# Reading the interface of a minibinder against a putative gamma-glutamylcyclotransferase

The starting design was a 72-residue, three-helix minibinder that laid its first and third helices against a putative gamma-glutamylcyclotransferase from leotiomyceta. Every structure and outcome here reflects a computed view of the interface, not a laboratory measurement.

Target sequence: MIPPAPPPPLPKTRLPALSSLLPPSASTANASQSGFTPCFFFFYGSLMDPELLQTVLGLPEAPVVRDCWVEGFSTKMWGIYPTLIPRERGKVPGTTSKINEMSHFLRLQEYEGSAYTWCTCDIELGNGETIPGCRTFCWAGDPQSQDLEEGTFDLARYQKYFKASVVRKDWLMPI

Starting design: SKEEKEEVIEELQDILFEGVQIIRKSPNPSEIAKKMLKEIIKEVEEKMEEYDDEEIRDMVDYYMEFFFKFIR

The two are predicted to dock like this:
Amino acid sequence: MIPPAPPPPLPKTRLPALSSLLPPSASTANASQSGFTPCFFFFYGSLMDPELLQTVLGLPEAPVVRDCWVEGFSTKMWGIYPTLIPRERGKVPGTTSKINEMSHFLRLQEYEGSAYTWCTCDIELGNGETIPGCRTFCWAGDPQSQDLEEGTFDLARYQKYFKASVVRKDWLMPI
Amino acid sequence: SKEEKEEVIEELQDILFEGVQIIRKSPNPSEIAKKMLKEIIKEVEEKMEEYDDEEIRDMVDYYMEFFFKFIR
């Protein structure tokens, strides 16, 4: 019997209302009012598509993404979706883009749902550069869960059949 | 017609998306989540009786395999 996956904890700094209650003098050295520090995120599934990433973040234009990889992880499949689990000497290709605002991070978290949590990673670029202190979404539950299977994420098929529904969902900025 | 088919595809996609969201929000499914997804499956199956098309079937099959694993 597989136990229920626990919900991921919410960091206190994710909530803009809580961040806005901090004393202003404590935040004067930081450019962000929310306490969020911009960082690069690693994507290895549907959000490798710049239009999907644009839609989820509510951006006016598709963001620039760069090819990259991370080490210390491997990919498994949760149904039609890929997820990361820890794997010594593992290597996963994907894309990266910089996330500049707390609101964008919160949108990513909502898009990923409770099956995923975030963790830190170092992103490797093809030019030999490493970006330390990055983030990615990874499996929130037991890495040995029977819900995870071996397989390969089919981005093209996802784009063909699922992308339109993501674009139509009202997680675009409400106005 | 082509316009009719496009409307059916869009309607089915939105129903299927709702099913996927149920799964993503309850990955270790509660009995309530399973019941909600079974209603989604029933609705999709009823819609497929009204319209039969190879492209629509392929799209629906892509999602339904995931749904069935979730409720089993």
């Amino acid at each position: 019997m597989i136990p229920p996956a626990p919900p991921p904890p919410l960091p206190k700094t994710r909530l803009p209302a809580l961040s806005s209650l901090l004393p202003p003098s404590a935040s004067t050295a930081n450019a962000s009012q929310s306490g969020f520090t911009p960082c690069f995120f690693f994507f290895y599934g549907s959000l490798m598509d710049p239009e999907l990433l644009q839609t989820v973040l509510g951006l006016p234009e598709a963001p620039v993404v760069r090819d990259c990889w991370v080490e210390g992880f491997s990919t498994k499949m949760w149904g039609i979706y890929p997820t990361l689990i820890p794997r010594e000497r593992g290597k996963v290709p994907g894309t990266t883009s910089k996330i500049n605002e707390m609101s964008h991070f919160l949108r990513l978290q909502e898009y990923e749902g409770s099956a995923y949590t975030w963790c830190t990673c170092d992103i490797e670029l093809g030019n030999g550069e490493t970006i330390p202190g990055c983030r990615t979404f990874c499996w929130a539950g037991d890495p040995q869960s029977q819900d995870l299977e071996e397989g390969t994420f089919d981005l093209a098929r996802y784009q063909k059949y699922f992308k339109a529904s993501v674009v139509r969902k009202d997680w675009l900025m409400p106005i | 017609s082509k316009e009719e088919k496009e409307e059916v595809i869009e309607e089915l996609q939105d129903i299927l998306f709702e099913g996927v969201q149920i799964i993503r929000k309850s990955p270790n499914p509660s009995e309530i989540a399973k019941k909600m997804l079974k209603e989604i499956i029933k609705e999709v199956e009823e819609k497929m009786e009204e319209y039969d098309d190879e492209e629509i079937r392929d799209m629906v099959d892509y999602y339904m395999e995931f749904f069935f694993k979730f409720i089993r």

On binder helix 1, Phe17 lay against target Phe162, Ser165, Val166 and Lys169, while Val20 met target Tyr81 and Phe162. On helix 3, Tyr62 and Tyr63 gathered around target Tyr161, and Phe66 covered the target stretch from Trp78 to Tyr81. Salt bridges joined binder Glu10 and Asp14 to target Arg168, and binder Arg24, Asp58 and Lys69 to target Glu112, Arg157 and Glu149, respectively. All mutations below were made in the binder.

## p.Lys25Pro

Against the target, the p.Lys25Pro candidate was predicted to perform far worse than the starting design. Lys25 had only grazed target Ser114, yet the mutant could not be placed reliably. Proline lacks a backbone amide hydrogen and may have distorted the end of helix 1.

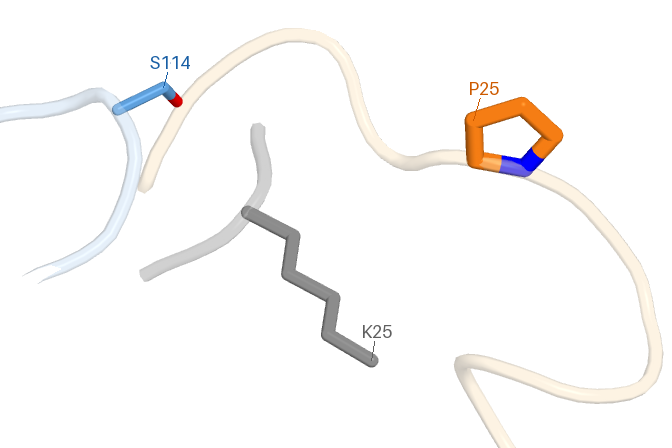
The p.Lys25Pro mutation, overlaid on the earlier pose near target Ser114, with the old side chain gray, the new one orange and the target blue. Dashes in these pictures mark polar contacts in a single prediction; the discussion ignores those that don't recur across predictions.

## p.Phe17Thr/p.Asp58Asn

Introduced into the starting design, p.Phe17Thr/p.Asp58Asn produced a loss in predicted binding. Threonine still touched target Phe162 and hydrogen-bonded to Ser165, but no longer reached Val166 or Lys169. Asparagine gave up the salt bridge to target Arg157 and the hydrogen bond to Tyr161, and the binder shifted. Either mutation could have been responsible.

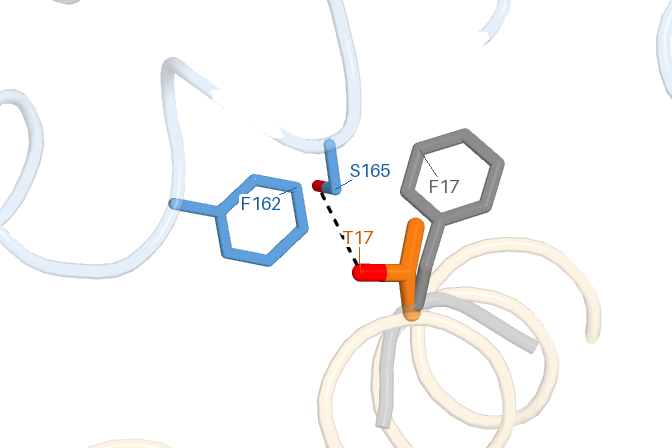
The p.Phe17Thr site in the new pose, beside target Phe162 and Ser165.

## p.Phe17Arg/p.Gln21Arg

The p.Phe17Arg/p.Gln21Arg pair was a loss for modelled binding. Gln21 had just brushed target Lys169 and Trp171, and no dependable pose emerged for the mutant. Adding two positive charges near that lysine while removing an aromatic ring may have been unfavorable.

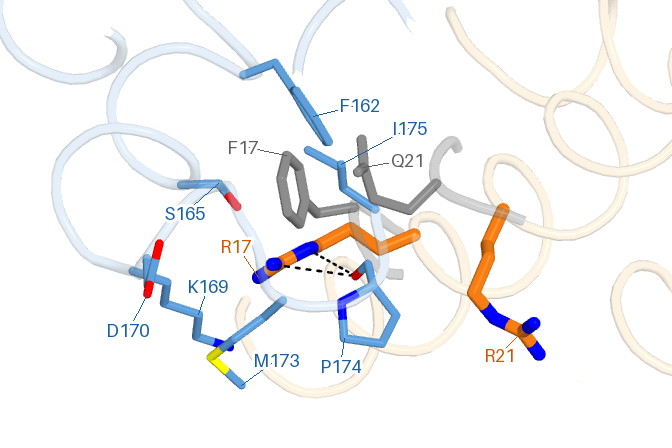
The p.Phe17Arg/p.Gln21Arg sites, with target residues including Phe162, Lys169 and Asp170.

## p.Gln13Tyr/p.Ser26Gly

The p.Gln13Tyr/p.Ser26Gly candidate performed far worse in the prediction than the starting design, and its placement was uncertain. Gln13 had hydrogen-bonded to the backbone of target Tyr161, whereas Ser26 had no lasting contact. Tyrosine may have fitted that site poorly, or glycine may have loosened the binder's loop.

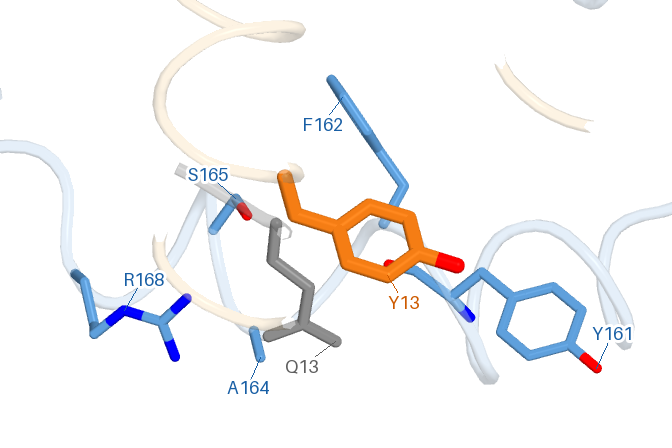
The p.Gln13Tyr mutation on the earlier pose, near target Tyr161, Ala164 and Ser165.

## p.Asn28Lys

Introducing p.Asn28Lys produced essentially no change in predicted binding, and it was not kept. Neither side chain held a steady contact with the target, which probably explains the tolerance at this loop position.

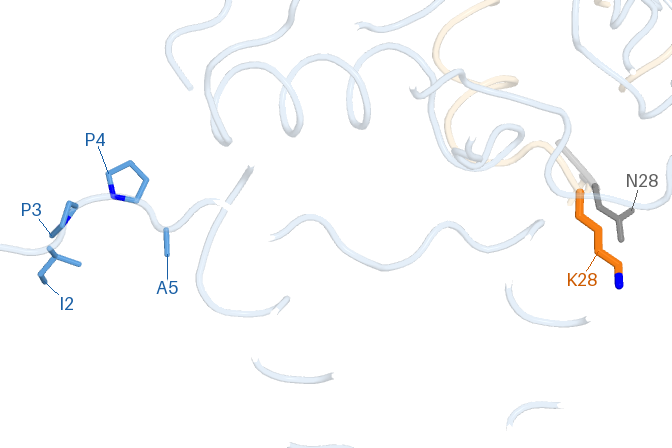
The p.Asn28Lys site with target Ile2, Pro3, Pro4 and Ala5.

## p.Arg24Val/p.Tyr62Arg

The p.Arg24Val/p.Tyr62Arg pair was a loss for computed binding, leaving no trustworthy pose. Arg24 had lain along target Trp78 and Tyr81 while pairing with Glu112, and valine has neither that reach nor that charge. Tyr62 had rested against target Ile80, Arg157, Tyr158 and Tyr161, where another arginine might have been repelled.

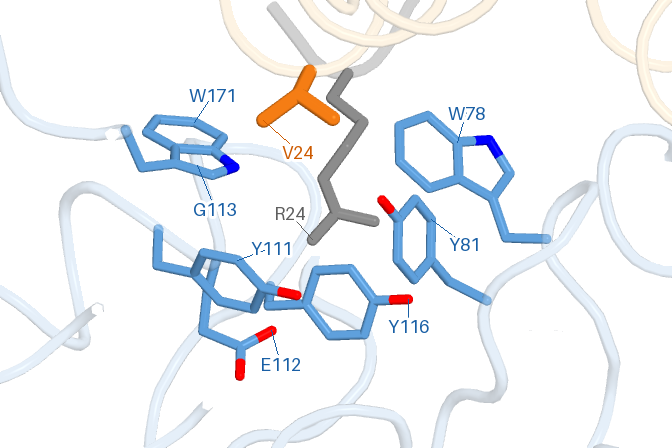
The p.Arg24Val site among target Trp78, Tyr81 and Glu112.

## p.Gln13Met/p.Tyr62Trp

The p.Gln13Met/p.Tyr62Trp candidate was predicted to perform worse than the starting design. Methionine cannot reproduce glutamine's hydrogen bond to the backbone of target Tyr161, and tryptophan may have crowded the site of binder Tyr62. Without a reliable pose, both explanations remained inferences.

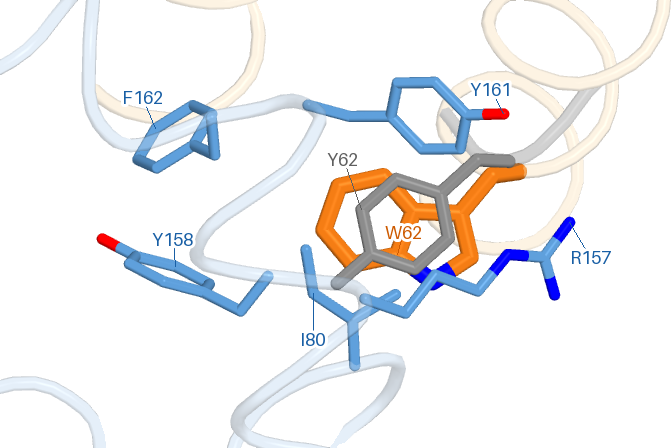
The p.Tyr62Trp mutation on the earlier pose, beside target Ile80, Arg157 and Tyr161.

## p.Phe66Ser

On its own, p.Phe66Ser produced a loss in modelled binding, and the binder's position became uncertain. The phenyl ring had covered target Trp78, Gly79, Ile80 and Tyr81. A small polar serine presumably left that largely hydrophobic patch exposed.

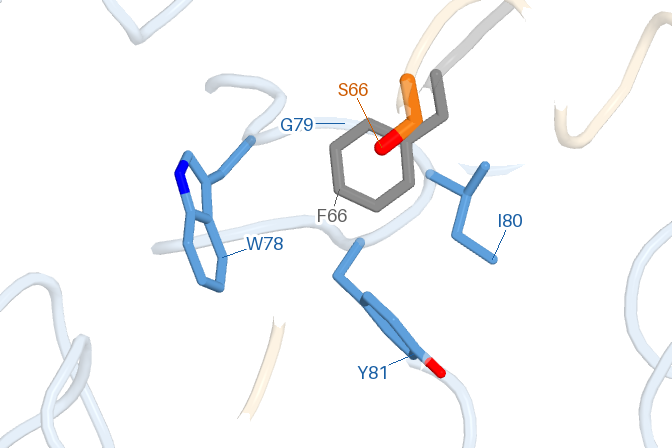
The p.Phe66Ser site facing target Trp78, Gly79, Ile80 and Tyr81.

## p.Gln13Arg/p.Asn28Leu

The p.Gln13Arg/p.Asn28Leu pair was a large loss for predicted binding, with no convincing pose. Arginine could have disrupted the hydrogen bond to target Tyr161 and brought like charge near target Arg168. Binder Asn28 had no stable contact to lose, but leucine there was never tested alone.

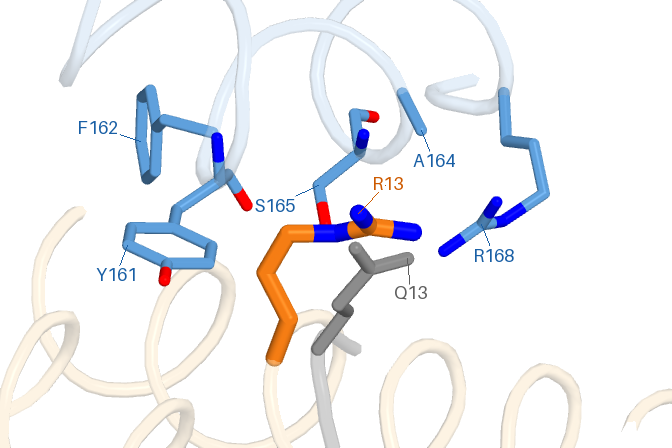
The p.Gln13Arg mutation on the earlier pose, near target Tyr161, Ser165 and Arg168.

## p.Phe66Arg

Against the target, p.Phe66Arg was computed to perform far worse than the starting design, and it could not be confidently positioned. Although arginine is large, its charge probably made it a poor substitute for the ring on target Trp78 and Ile80.

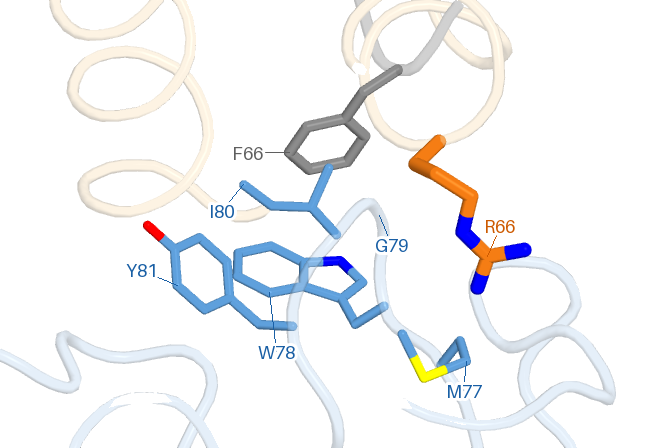
The p.Phe66Arg site alongside target Met77 through Tyr81.

## p.Glu10Arg/p.Phe17Arg

Introduced together, p.Glu10Arg/p.Phe17Arg produced no appreciable change in predicted binding and were not retained. Binder Arg10 still lay against target Arg168, without the salt bridge. Binder Arg17 kept contact with target Phe162 and Ser165, exchanging Val166 and Lys169 for Trp171 and a hydrogen bond to the Asp170 backbone. These new contacts may have offset the losses, so a ring at position 17 was not indispensable.

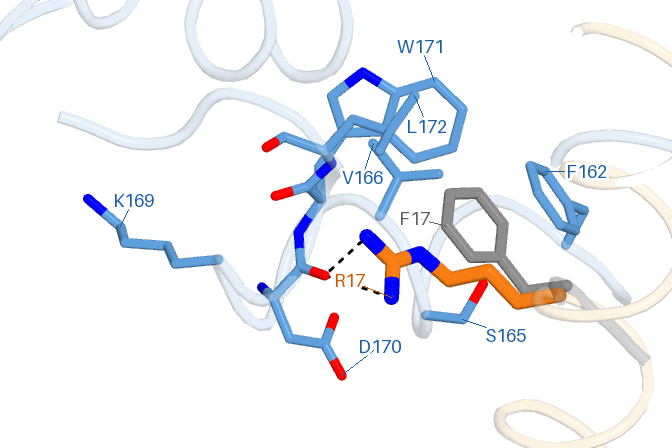
The p.Phe17Arg site with target Phe162, Ser165, Asp170 and Trp171.

## p.Ser26Asn/p.Phe66Met

The p.Ser26Asn/p.Phe66Met pair was a loss for computed binding. Binder position 26 had no lasting contact before or after. Methionine stayed on target Gly79 and Ile80 but let go of Trp78 and Tyr81, and binder Pro27 also came away from Trp78. The lost aromatic packing seemed the likelier cause, though neither mutation was tested alone.

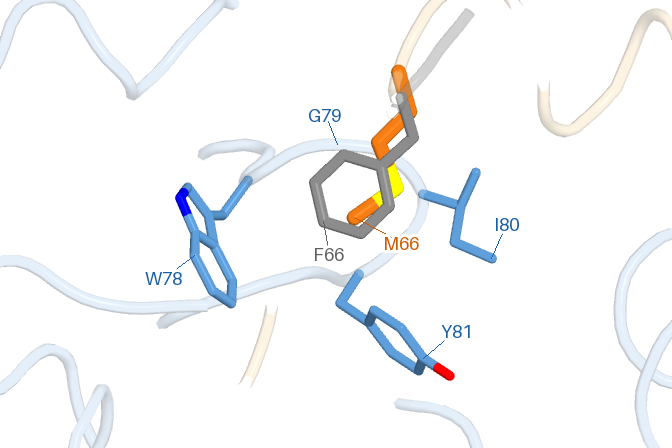
The p.Phe66Met site facing target Trp78, Gly79, Ile80 and Tyr81.

## p.Val20Leu

Against the target, p.Val20Leu was predicted to perform better than the starting design. Leucine preserved valine's contacts with target Tyr81 and Phe162 and also reached Ile80, suggesting that the longer side chain filled spare hydrophobic space. This candidate became the best design so far, and Leu20 was carried forward.

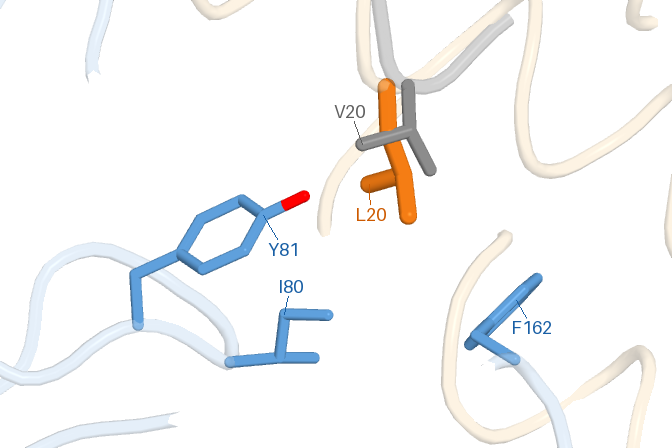
The p.Val20Leu site with target Ile80, Tyr81 and Phe162.

## p.Phe17Met

Introduced into the best design so far, p.Phe17Met produced a loss in modelled binding. Methionine held on to target Phe162 and Ser165 but lost the ring's contacts with Val166, Lys169 and Trp171, and the binder moved. It probably covered too little of this surface, and it made nothing like the backbone hydrogen bond seen with arginine.

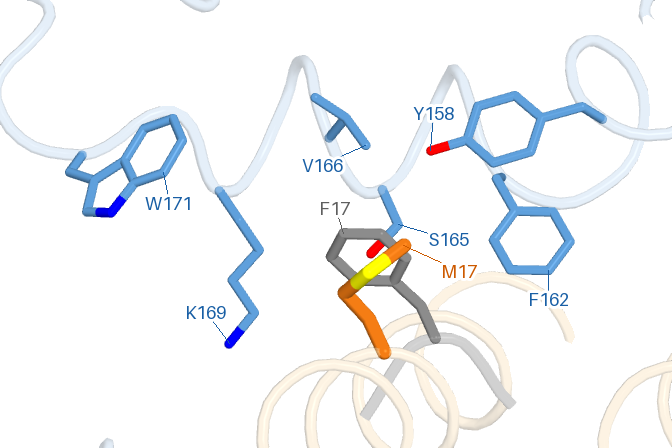
The p.Phe17Met site near target Phe162, Ser165, Val166, Lys169 and Trp171.

## p.Phe17Ser/p.Tyr63Arg

The p.Phe17Ser/p.Tyr63Arg pair was a large loss for predicted binding, and the complex could not be modelled reliably. In the best design so far, Tyr63 lay against target Ile80, Tyr161 and Phe162. Replacing two rings that both met Phe162 with a small polar group and a charge presumably undermined the hydrophobic center of the interface.

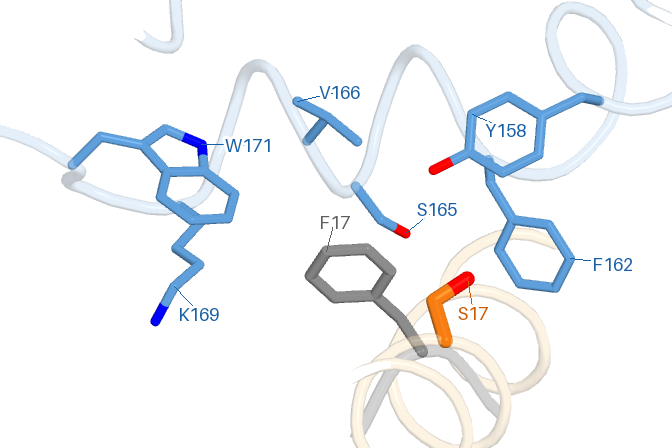
The p.Phe17Ser mutation on the earlier pose, near target Phe162, Ser165 and Val166.

## p.Tyr63Ile

The p.Tyr63Ile candidate was computed to perform far worse than the best design so far. Isoleucine kept none of tyrosine's contacts with the target. The binder shifted, bringing its Glu11 and Asp14 against target Arg14 but drawing Phe66 off target Tyr81 and Pro27 off target Trp78 and Ala115. Hydrophobicity alone was apparently not enough without the ring's reach and shape.

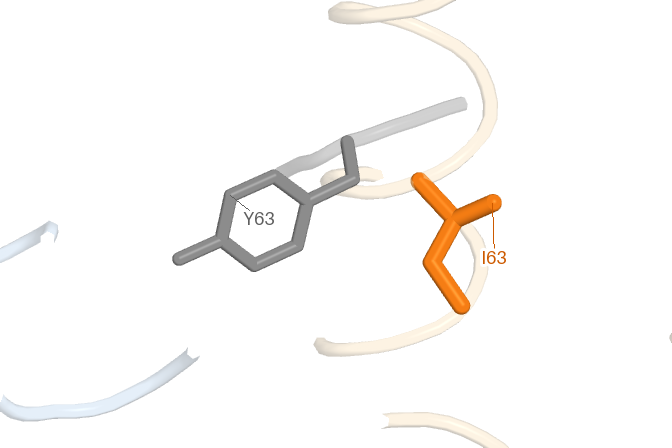
The p.Tyr63Ile site in the new pose, with no target residue near enough to be drawn.

## p.Arg24Ser/p.Asp58Tyr

Introduced into the best design so far, p.Arg24Ser/p.Asp58Tyr produced a large loss in predicted binding and left the pose in doubt. Arg24 and Asp58 had formed salt bridges with target Glu112 and Arg157, respectively, which neither replacement can make. Serine was probably also too short to lie along target Trp78 and Tyr81.

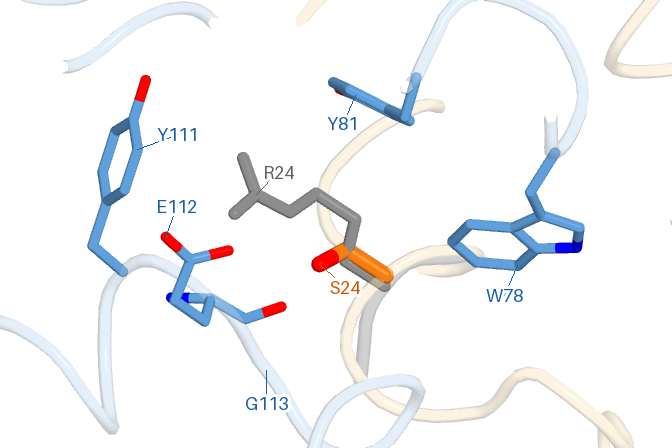
The p.Arg24Ser mutation on the earlier pose, near target Trp78, Tyr81, Tyr111 and Glu112.

## p.Arg24Lys/p.Lys69Leu

The p.Arg24Lys/p.Lys69Leu pair was a gain for predicted binding, and both mutations were kept. Lys24 retained the packing against target Trp78, Tyr81 and Glu112 and the hydrogen bond to the Tyr111 backbone. It added Tyr116 but lost the Glu112 salt bridge and the other hydrogen bonds. Leu69 traded a salt bridge with target Glu149 for contact with Trp78 and Asp147.

The binder also resettled, so that its Gln21, Ile22 and Ser26 engaged target Trp171, Leu22 and Ser114, respectively. Meanwhile Leu20 left target Tyr81, and Ile23 and Pro27 left target Trp78. The new packing may have outweighed these losses, but neither mutation could be credited alone.

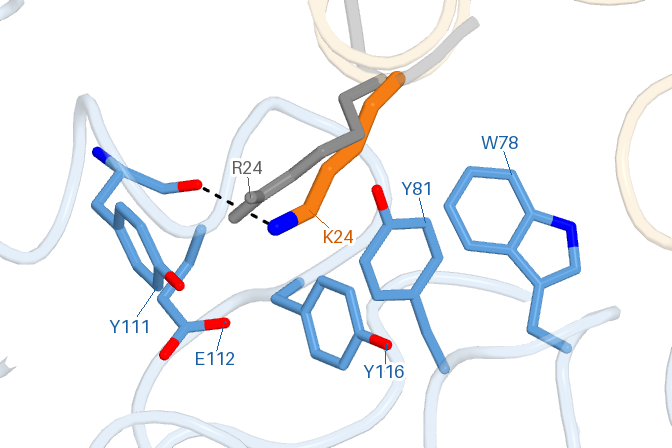
The p.Arg24Lys site in the new pose, among target Trp78, Tyr81, Tyr111, Glu112 and Tyr116.

## p.Val20Leu/p.Arg24Lys/p.Lys69Leu and the target's preferences

The best design overall carried p.Val20Leu/p.Arg24Lys/p.Lys69Leu. It was predicted to bind far better than the starting design, with a confidently modelled interface. Binder helix 2 now took part too, setting Ile32, Met36 and Ile40 against target Leu21, Leu18 and Leu15.

Final design: SKEEKEEVIEELQDILFEGLQIIKKSPNPSEIAKKMLKEIIKEVEEKMEEYDDEEIRDMVDYYMEFFFLFIR

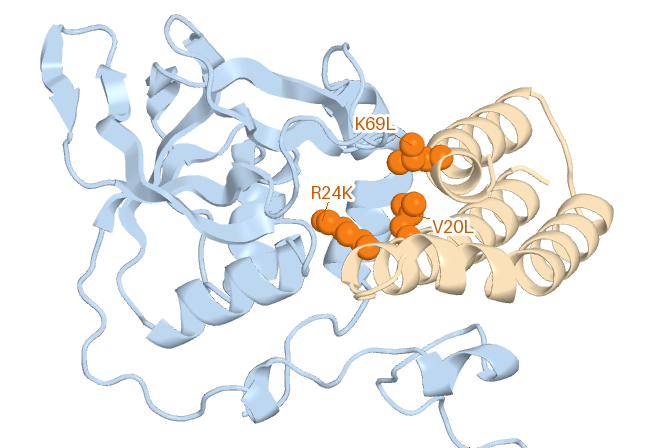
The whole final complex, with the target pale blue, the binder pale orange and the p.Val20Leu/p.Arg24Lys/p.Lys69Leu side chains as orange spheres.

The predictions favor a binder that covers target Trp78, Ile80, Tyr81, Tyr161 and Phe162 with well-fitted hydrophobic side chains. Single mutations support leucine over valine at binder position 20, phenylalanine at 17 and 66, and tyrosine at 63, although Tyr63 was not a steady contact in the final pose. At 17, arginine was also tolerated in one pairing.

Paired mutations suggest, less firmly, keeping Gln13 to hydrogen-bond with the backbone of target Tyr161, Asp58 to pair with target Arg157, and Tyr62 to lie against both. They also favor a long, positively charged side chain at 24, with lysine doing best alongside leucine at 69. The predictions argue against proline at 25, against small polar residues in place of the interface rings, against arginine at 66, and against assuming that methionine or isoleucine can stand in for an aromatic side chain.